The target was the YmaF-like protein from Fonticella tunisiensis.

Target sequence: MICGHTHYYEGITSCEHGHVHGFAGFTSYAPDTPGHVHYIRGVTTYNNGHVHEYCFYTCPAVPLPGGGHTHLIKGKTAYAAGHIHRMKVYSSDEIM

Starting antibody Fv, with heavy (H:) and light (L:) chains each numbered sequentially: VH: QVQLVQSGAEVKKPGSSVKVSCKASGGEFDLLYISWVRQAPGQGLEWMGGILLANQDPNYAQKFQGRVTITADESTSTAYMELSSLRSEDTAVYYCARQYIWDDDEEEEEDGQREIWGQGTTVTVSS VL: QSALTQPASVSASPGQSITISCTGTSSEVGYLFFVSWYQQHPGKAPKLLIFDVNQRDSGVSHRFSGSKSGNTASLTISGLQAEDEADYYCASLADGPEPVFGTGTKVTVL

Co-folded model of the target and the binder:
């Protein structure tokens, strides 16, 4: 049995300098303990001539009605082309 | 302003263990990941391991697997690193650091320091 | 543990510019990801200078600049001053949040 779980996430960044980027991925695995978090890292879609790298932790688990949980993913991308974008989405329910 | 304050210098005999503490002061223990890095005299920085505080989830560099134990006590805002079976080669300065790879959002705190390092703890292993 | 390769030492006179390289030469390191640079004066803890390849931490002089091309990152110190005499380390993130440090470069101001 795999120890821990992961989440799927996807979204569109904030609009900065007239454009946005898409992002998607799976979080790190983590045990389902109260208040746990996951690590995310990735690279956005290529838009407007560049990409942005990102890495940060999710917010703590938020229970869902009917069971399971989600995480708010809120953070900034790395700088590229002189700017950053903001990311703010809720993850999927847990995936074993 | 959050600071990491480490326990004092230690002199140890070969074969014994050392436990170094790293306490956050001057603010909330808002760290997600605490790393332990050591530096032998005249040598470079060597990552030993770390702990994800929210999950109480340690991970270790392969070189130290089996000899190092990293823990944290959220109620006292203190992380610990214990190194066992000490040898003279373990003589070094041991640092704890909050690695801030998390860019928090809507605050103007982006101008603050992204990493905070403890002052270091000298551990000397001699017979 | 793998390490990133840096020159052992670099020296120059005040006012000159130097560049320190940082290369992922081990198959274990792979591509550089979220490159950082640290300055360490004798007896002091390391201090973060550059994060995310080329972003200066708060309060860091504009004389310090970073770049990356392929599997090599560089730190450039322009207008070298006596206070820049220190050890410098690069770092890259591994698969998780943990750093992989470079071998270190001693900068001497002549």
């Amino acid at each position: 049995m795999i120890c821990g779980h992961t989440h799927y996430y996807e979204g569109i960044t904030s609009c900065e300098h007239g454009h946005v980027h898409g992002f998607a991925g799976f979080t790190s695995y983590a045990p389902d303990t109260p208040g746990h978090v996951h690590y995310i890292r990735g690279v956005t879609t290529y838009n407007n001539g560049h990409v942005h790298e990102y890495c940060f932790y999710t917010c703590p688990a938020v229970p869902l009605p009917g069971g399971g949980h989600t995480h708010l993913i809120k953070g900034k991308t790395a700088y590229a082309a002189g700017h950053i974008h903001r990311m703010k989405v809720y993850s999927s329910d847990e995936i074993m | 302003q959050v600071q990491l304050v480490q326990s004092g210098a230690e002199v140890k005999k070969p074969g014994s263990s050392v436990k170094v503490s790293c306490k956050a002061s001057g603010g909330e223990f808002d760290l997600l990941y605490i790393s332990w890095v050591r530096q032998a005299p005249g040598q470079g920085l060597e990552w030993m391991g770390g702990i994800l505080l929210a999950n109480q989830d340690p991970n270790y560099a392969q070189k130290f697997q089996g000899r190092v134990t990293i823990t944290a006590d959220e109620s006292t805002s203190t992380a610990y690193m214990e190194l066992s079976s000490l040898r003279s080669e373990d003589t070094a300065v041991y640092y704890c650091a909050r690695q801030y790879i998390w860019d928090d959002d809507e605050e103007e705190e982006e101008d603050g320091q992204r990493e905070i390092w403890g002052q270091g703890t000298t551990v000397t292993v001699s017979s | 543990q793998s390490a990133l390769t840096q020159p052992a030492s670099v020296s120059a006179s005040p006012g000159q510019s130097i560049t320190i390289s940082c290369t992922g030469t081990s198959s274990e390191v792979g591509y550089l990801f979220f490159v950082s640079w640290y300055q360490q004066h004798p007896g002091k803890a390391p201090k973060l200078l550059i994060f995310d390849v080329n972003q200066r931490d708060s309060g860091v002089s504009h004389r310090f600049s970073g770049s990356k091309s392929g599997n090599t990152a560089s730190l450039t110190i322009s207008g070298l001053q006596a206070e820049d005499e220190a050890d410098y380390y690069c770092a890259s993130l591994a698969d998780g949040p943990e750093p992989v440090f470079g071998t270190g470069t001693k900068v001497t101001v002549l």

All structures and binding outcomes described here came from computation, and none was measured experimentally.

The first candidate carried L:P97M in CDR-L3, where the proline lay against target Tyr39 and Tyr57. By the model, it was far less likely to bind than the starting design, which remained the baseline. No reliable pose emerged. The compact proline ring may both fit the two tyrosines and hold the loop in shape, which a flexible methionine would do less well.

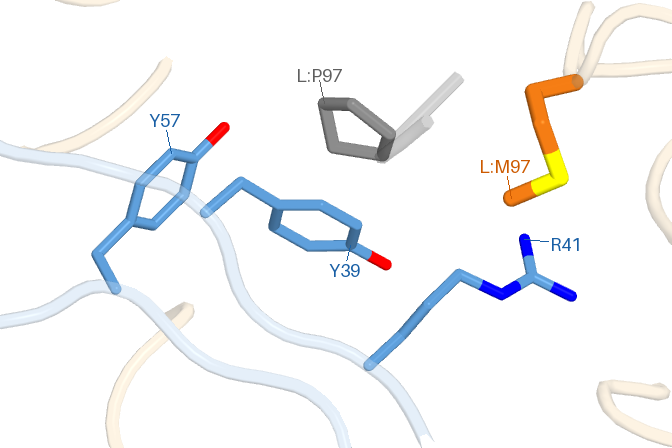
L:P97M overlaid on the earlier pose near target Tyr39, Arg41 and Tyr57, with the old side chain gray, the new one orange and target residues blue. The close-ups each come from a single predicted structure, whose polar contacts are dashed; the text follows the consensus of the predictions, so the two can differ.

L:F33W enlarged a CDR-L1 ring that rested on target Arg41, Glu53 and Cys55. The change was predicted to impair binding and was dropped. The complex could not be modelled with confidence, so crowding by the larger indole is only a possible explanation.

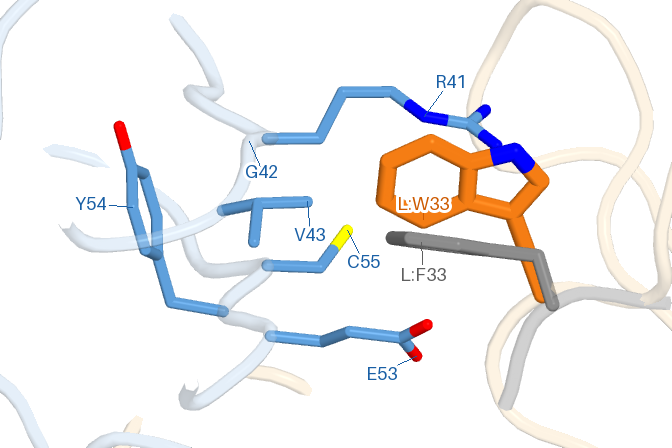
L:F33W beside target Arg41, Glu53 and Cys55.

H:L52R/L:P97L altered a CDR-H2 leucine touching target Val37 and Tyr57, along with the proline on target Tyr39 and Tyr57. This candidate ranked far worse, gave no dependable structure and was discarded. A charge on a hydrophobic patch and the loss of the proline could each have contributed.

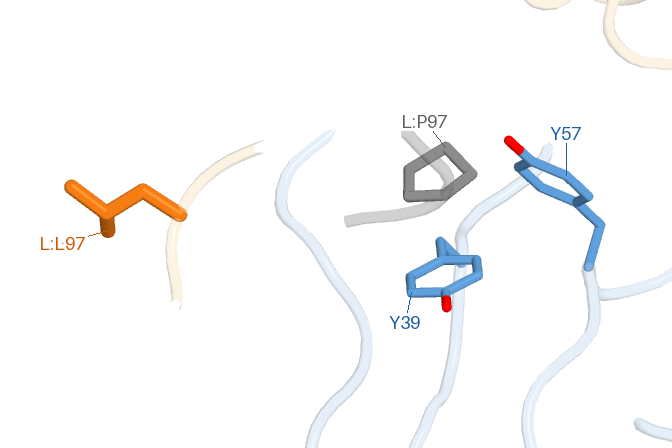
L:P97L overlaid on the earlier pose, with target Tyr39 and Tyr57.

H:D103E lengthened an acidic CDR-H3 side chain that lay against target Lys76. The ranking was essentially unchanged, and the baseline stood. The glutamate only grazed target Phe56, Lys74, Gly75 and Lys76, suggesting that extra reach offered little here.

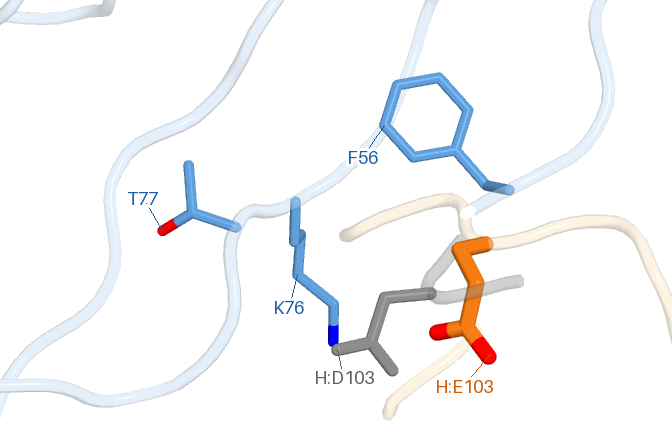
H:D103E near target Phe56, Lys76 and Thr77.

H:D57Q replaced a CDR-H2 aspartate that had no consistent target contact. It was predicted to stabilize the complex and became the baseline. The glutamine rested against target Val37 and hydrogen-bonded to its backbone, probably helped by greater length and an amide that can both donate and accept. H:Asn55 left target His36 and moved its hydrogen bond from the Val37 backbone to that of Gly35. In CDR-L3, L:Leu93 gained contact with target Cys55, and L:Gly96 replaced L:Asp95 in bonding to target Arg41.

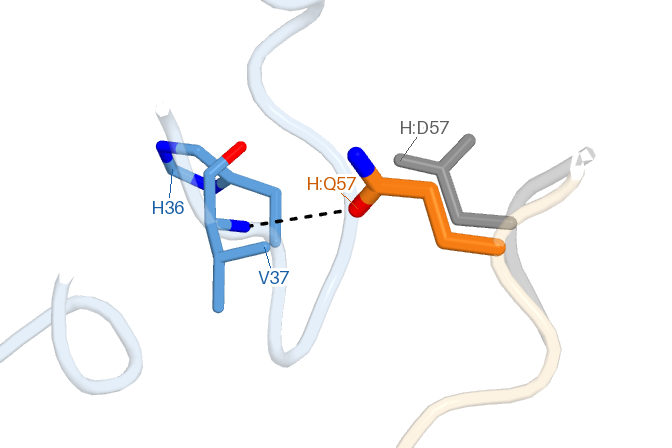
H:D57Q with target His36 and Val37, the old binder overlaid on the new pose.

H:L52F/L:F33Y/L:F34Q changed three contacting residues. H:Leu52 touched target Tyr57, and L:Phe33 covered target Arg41, Gly42, Glu53 and Cys55. L:Phe34 lay on target Glu53, Tyr54, Cys55 and Ala78, with its backbone bonded to Glu53. The combination was predicted to impair binding severely and was not kept. Its pose was uncertain. Added bulk or polarity at these packing sites may have been responsible, but no single change could be blamed.

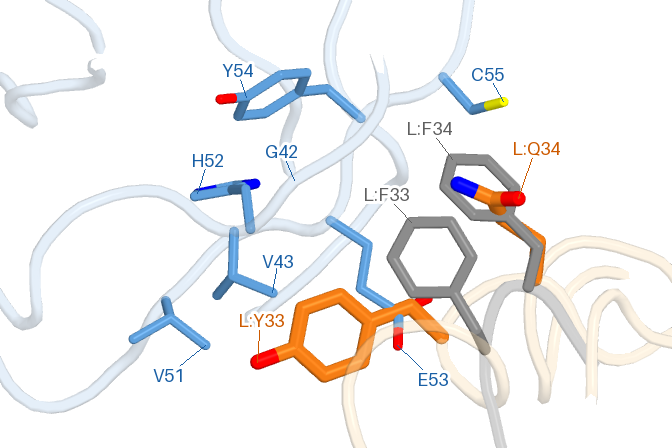
L:F33Y/L:F34Q overlaid on the earlier pose, near target Gly42, Glu53, Tyr54 and Cys55.

L:D52Y replaced a CDR-L2 aspartate that touched target Ala78 and hydrogen-bonded to the backbone of target Tyr79. The candidate ranked far below the baseline and was set aside without a credible pose. A large ring probably could not reproduce the short carboxylate's close approach to that backbone.

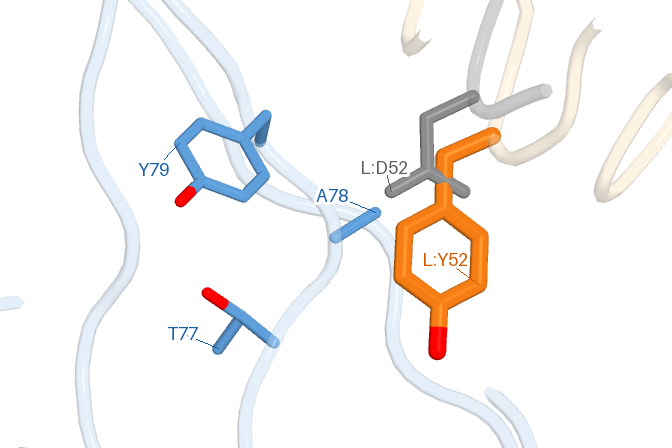
L:D52Y beside target Thr77, Ala78 and Tyr79.

L:F34I/L:A94N removed the ring on target Glu53, Tyr54, Cys55 and Ala78, and altered a CDR-L3 alanine whose backbone bonded to target Arg41. A large destabilization of the complex was predicted, so neither change was retained. No placement was trustworthy. The branched isoleucine may have fitted poorly, or the asparagine may have disturbed the loop.

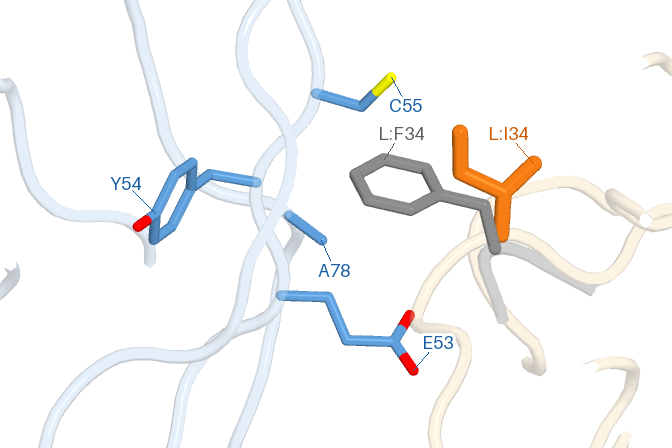
L:F34I overlaid on the earlier pose, with target Glu53, Tyr54, Cys55 and Ala78.

H:E110D/L:F34M shortened a CDR-H3 glutamate with no stable target contact and replaced the same CDR-L1 ring. The model judged this candidate more likely to bind, and it became the baseline. H:Asp110 stayed off the target. L:Met34 kept the backbone bond to target Glu53 and the packing on Glu53, Tyr54 and Ala78, but lost Cys55, while L:Phe33 gained target Tyr54. An unbranched, flexible hydrophobe may have let the two neighbours settle better, although the two changes were not tested separately.

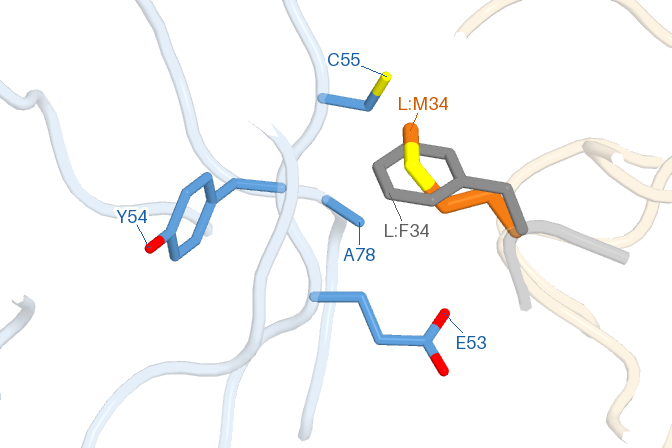
L:F34M against target Glu53, Tyr54, Cys55 and Ala78.

In H:D103Y/H:Q113E/L:Y31N, the aspartate had only brushed target Lys76, while the CDR-H3 glutamine and CDR-L1 tyrosine had no persistent contacts. Together the changes were predicted to improve binding, and all three entered the baseline. H:Tyr103 still only brushed target Lys76, and the other two stayed clear of the target. The contacts did not explain the gain.

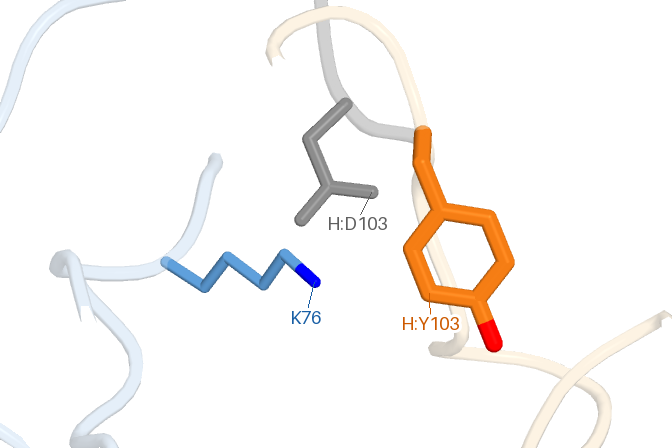
H:D103Y near target Lys76.

H:R114G removed a CDR-H3 side chain in marginal contact with target Tyr79. Predicted binding was about the same, and the baseline was kept. The glycine made no lasting contact, while H:Asn55 picked up target Val37. The arginine apparently contributed little.

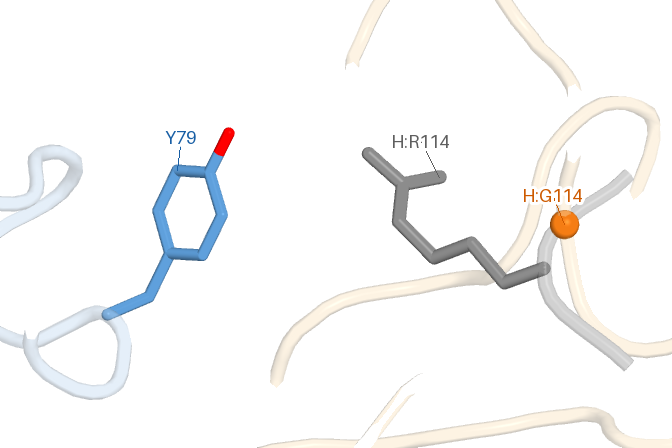
H:R114G near target Tyr79.

H:Y103G/L:D52L/L:Q55K combined removal of the tyrosine near target Lys76 with two CDR-L2 changes. L:Asp52 had touched target Ala78 and Tyr79 and bonded to the Tyr79 backbone, and L:Gln55 had leaned on Tyr79. This candidate was much less likely to bind, by the model, and was dropped. No pose was well defined. Leucine cannot form a side-chain hydrogen bond, a plausible cost, though the other changes may also have mattered.

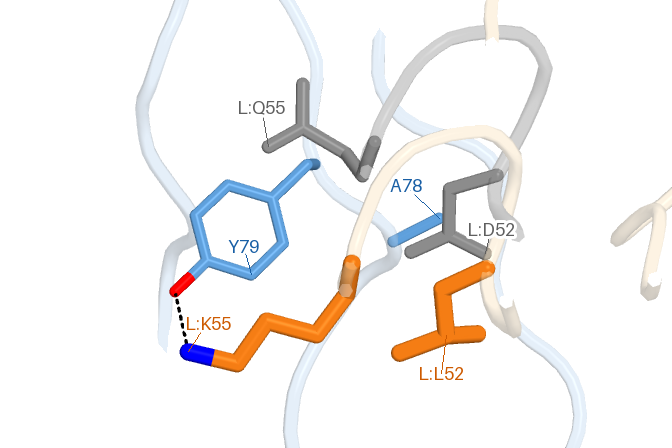
L:D52L/L:Q55K beside target Ala78 and Tyr79.

H:Y103D/L:M34F/L:G96T restored two starting residues, replacing the tyrosine near target Lys76 and the methionine on target Glu53, Tyr54 and Ala78. It also replaced the glycine whose backbone bonded to target Arg41. The result ranked far worse and was not adopted. H:Asp103 skimmed target Lys74, and L:Phe34 regained target Cys55. L:Thr96 only grazed target Tyr39 and Arg41, and both it and L:Leu93 lacked their bonds to Arg41. Framework residue L:Phe51 also lost target Tyr79. Threonine may have distorted a turn that needed glycine, but the reversions could have shared the cost.

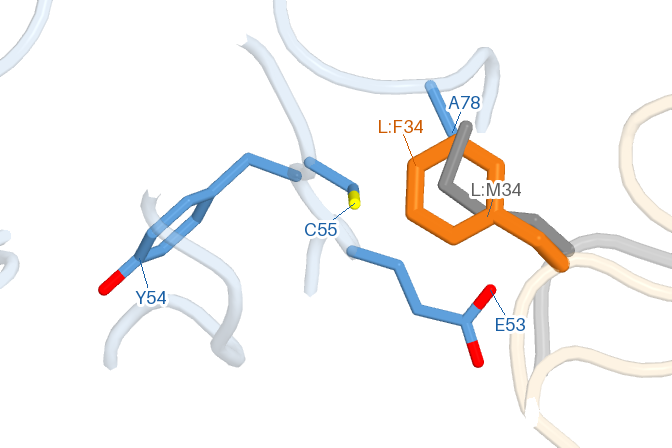
L:M34F against target Glu53, Tyr54, Cys55 and Ala78.

L:D52T/L:L93Y/L:D95N again replaced the aspartate at target Ala78 and Tyr79. L:Leu93 had touched target Cys55 and bonded through its backbone to target Arg41, while L:Asp95 lightly contacted target Tyr39 and Arg41. The set was predicted to destabilize the complex greatly, leaving the baseline in place. Without a reliable structure, loss of the carboxylate and crowding by the tyrosine both remained possible causes.

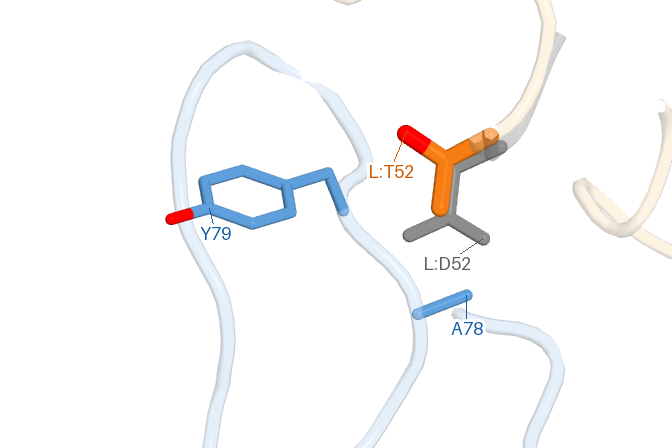
L:D52T overlaid on the earlier pose, with target Ala78 and Tyr79.

H:N55E/L:F33I/L:D95N changed the asparagine bonded to the target Gly35 backbone, the ring on target Arg41, Gly42, Glu53 and Tyr54, and the aspartate near target Tyr39 and Arg41. Binding was predicted to be greatly impaired, and the candidate was discarded. H:Glu55 lost the hydrogen bond and touched target Pro60 instead. L:Ile33 reached only target Arg41 and Glu53, and L:Met34 lost its packing on Glu53. These losses probably outweighed a new backbone hydrogen bond between L:Asn95 and target Tyr39.

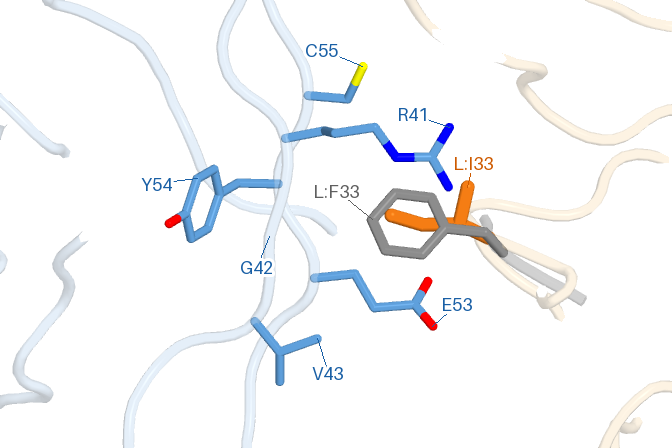
L:F33I near target Arg41, Gly42, Glu53 and Tyr54.

The best design carried H:D57Q/H:D103Y/H:E110D/H:Q113E/L:Y31N/L:F34M. It ranked far better than the start, and its interface was predicted with moderate confidence.

Final sequence: VH: QVQLVQSGAEVKKPGSSVKVSCKASGGEFDLLYISWVRQAPGQGLEWMGGILLANQQPNYAQKFQGRVTITADESTSTAYMELSSLRSEDTAVYYCARQYIWYDDEEEEDDGEREIWGQGTTVTVSS VL: QSALTQPASVSASPGQSITISCTGTSSEVGNLFMVSWYQQHPGKAPKLLIFDVNQRDSGVSHRFSGSKSGNTASLTISGLQAEDEADYYCASLADGPEPVFGTGTKVTVL

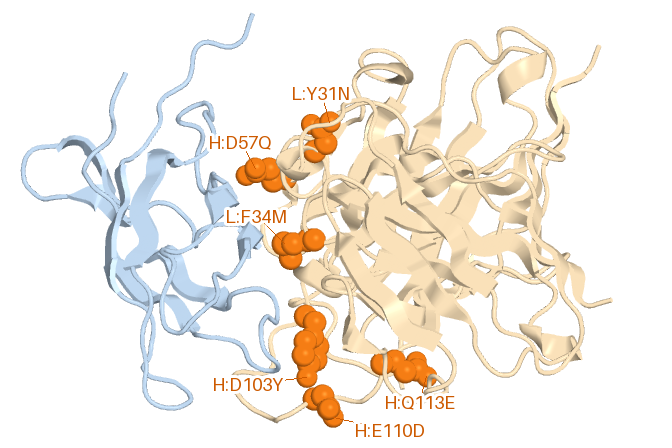
The final complex, with the target pale blue, the binder pale orange and side chains differing from the start as orange spheres.

The predictions favored hydrophobic cover over the target's strands. L:Phe33 and L:Met34 together spanned target Arg41, Gly42, Glu53, Tyr54 and Ala78. L:Pro97 met target Tyr39 and Tyr57, H:Trp102 met Phe56 and Tyr57, and H:Tyr33 also lay on Tyr57. At the target's loops, the model favored polar side chains that reach backbone: H:Gln57 to Val37, H:Asn55 to Gly35 and L:Asp52 to Tyr79. The backbones of L:Leu93, L:Ala94 and L:Gly96 held target Arg41. Salt bridges joined H:Glu106 to target Lys74 and L:Lys68 to target Glu53, though neither was tested.

The clearest changes to avoid, each unfavorable on its own in the model, were tryptophan for L:Phe33, tyrosine for L:Asp52 and methionine for L:Pro97. Combined changes also argued, less directly, against any other replacement of those residues, branched or polar side chains at L:34, and reshaping CDR-L3 around target Arg41. Peripheral CDR-H3 positions such as H:103 and H:114 appeared more tolerant.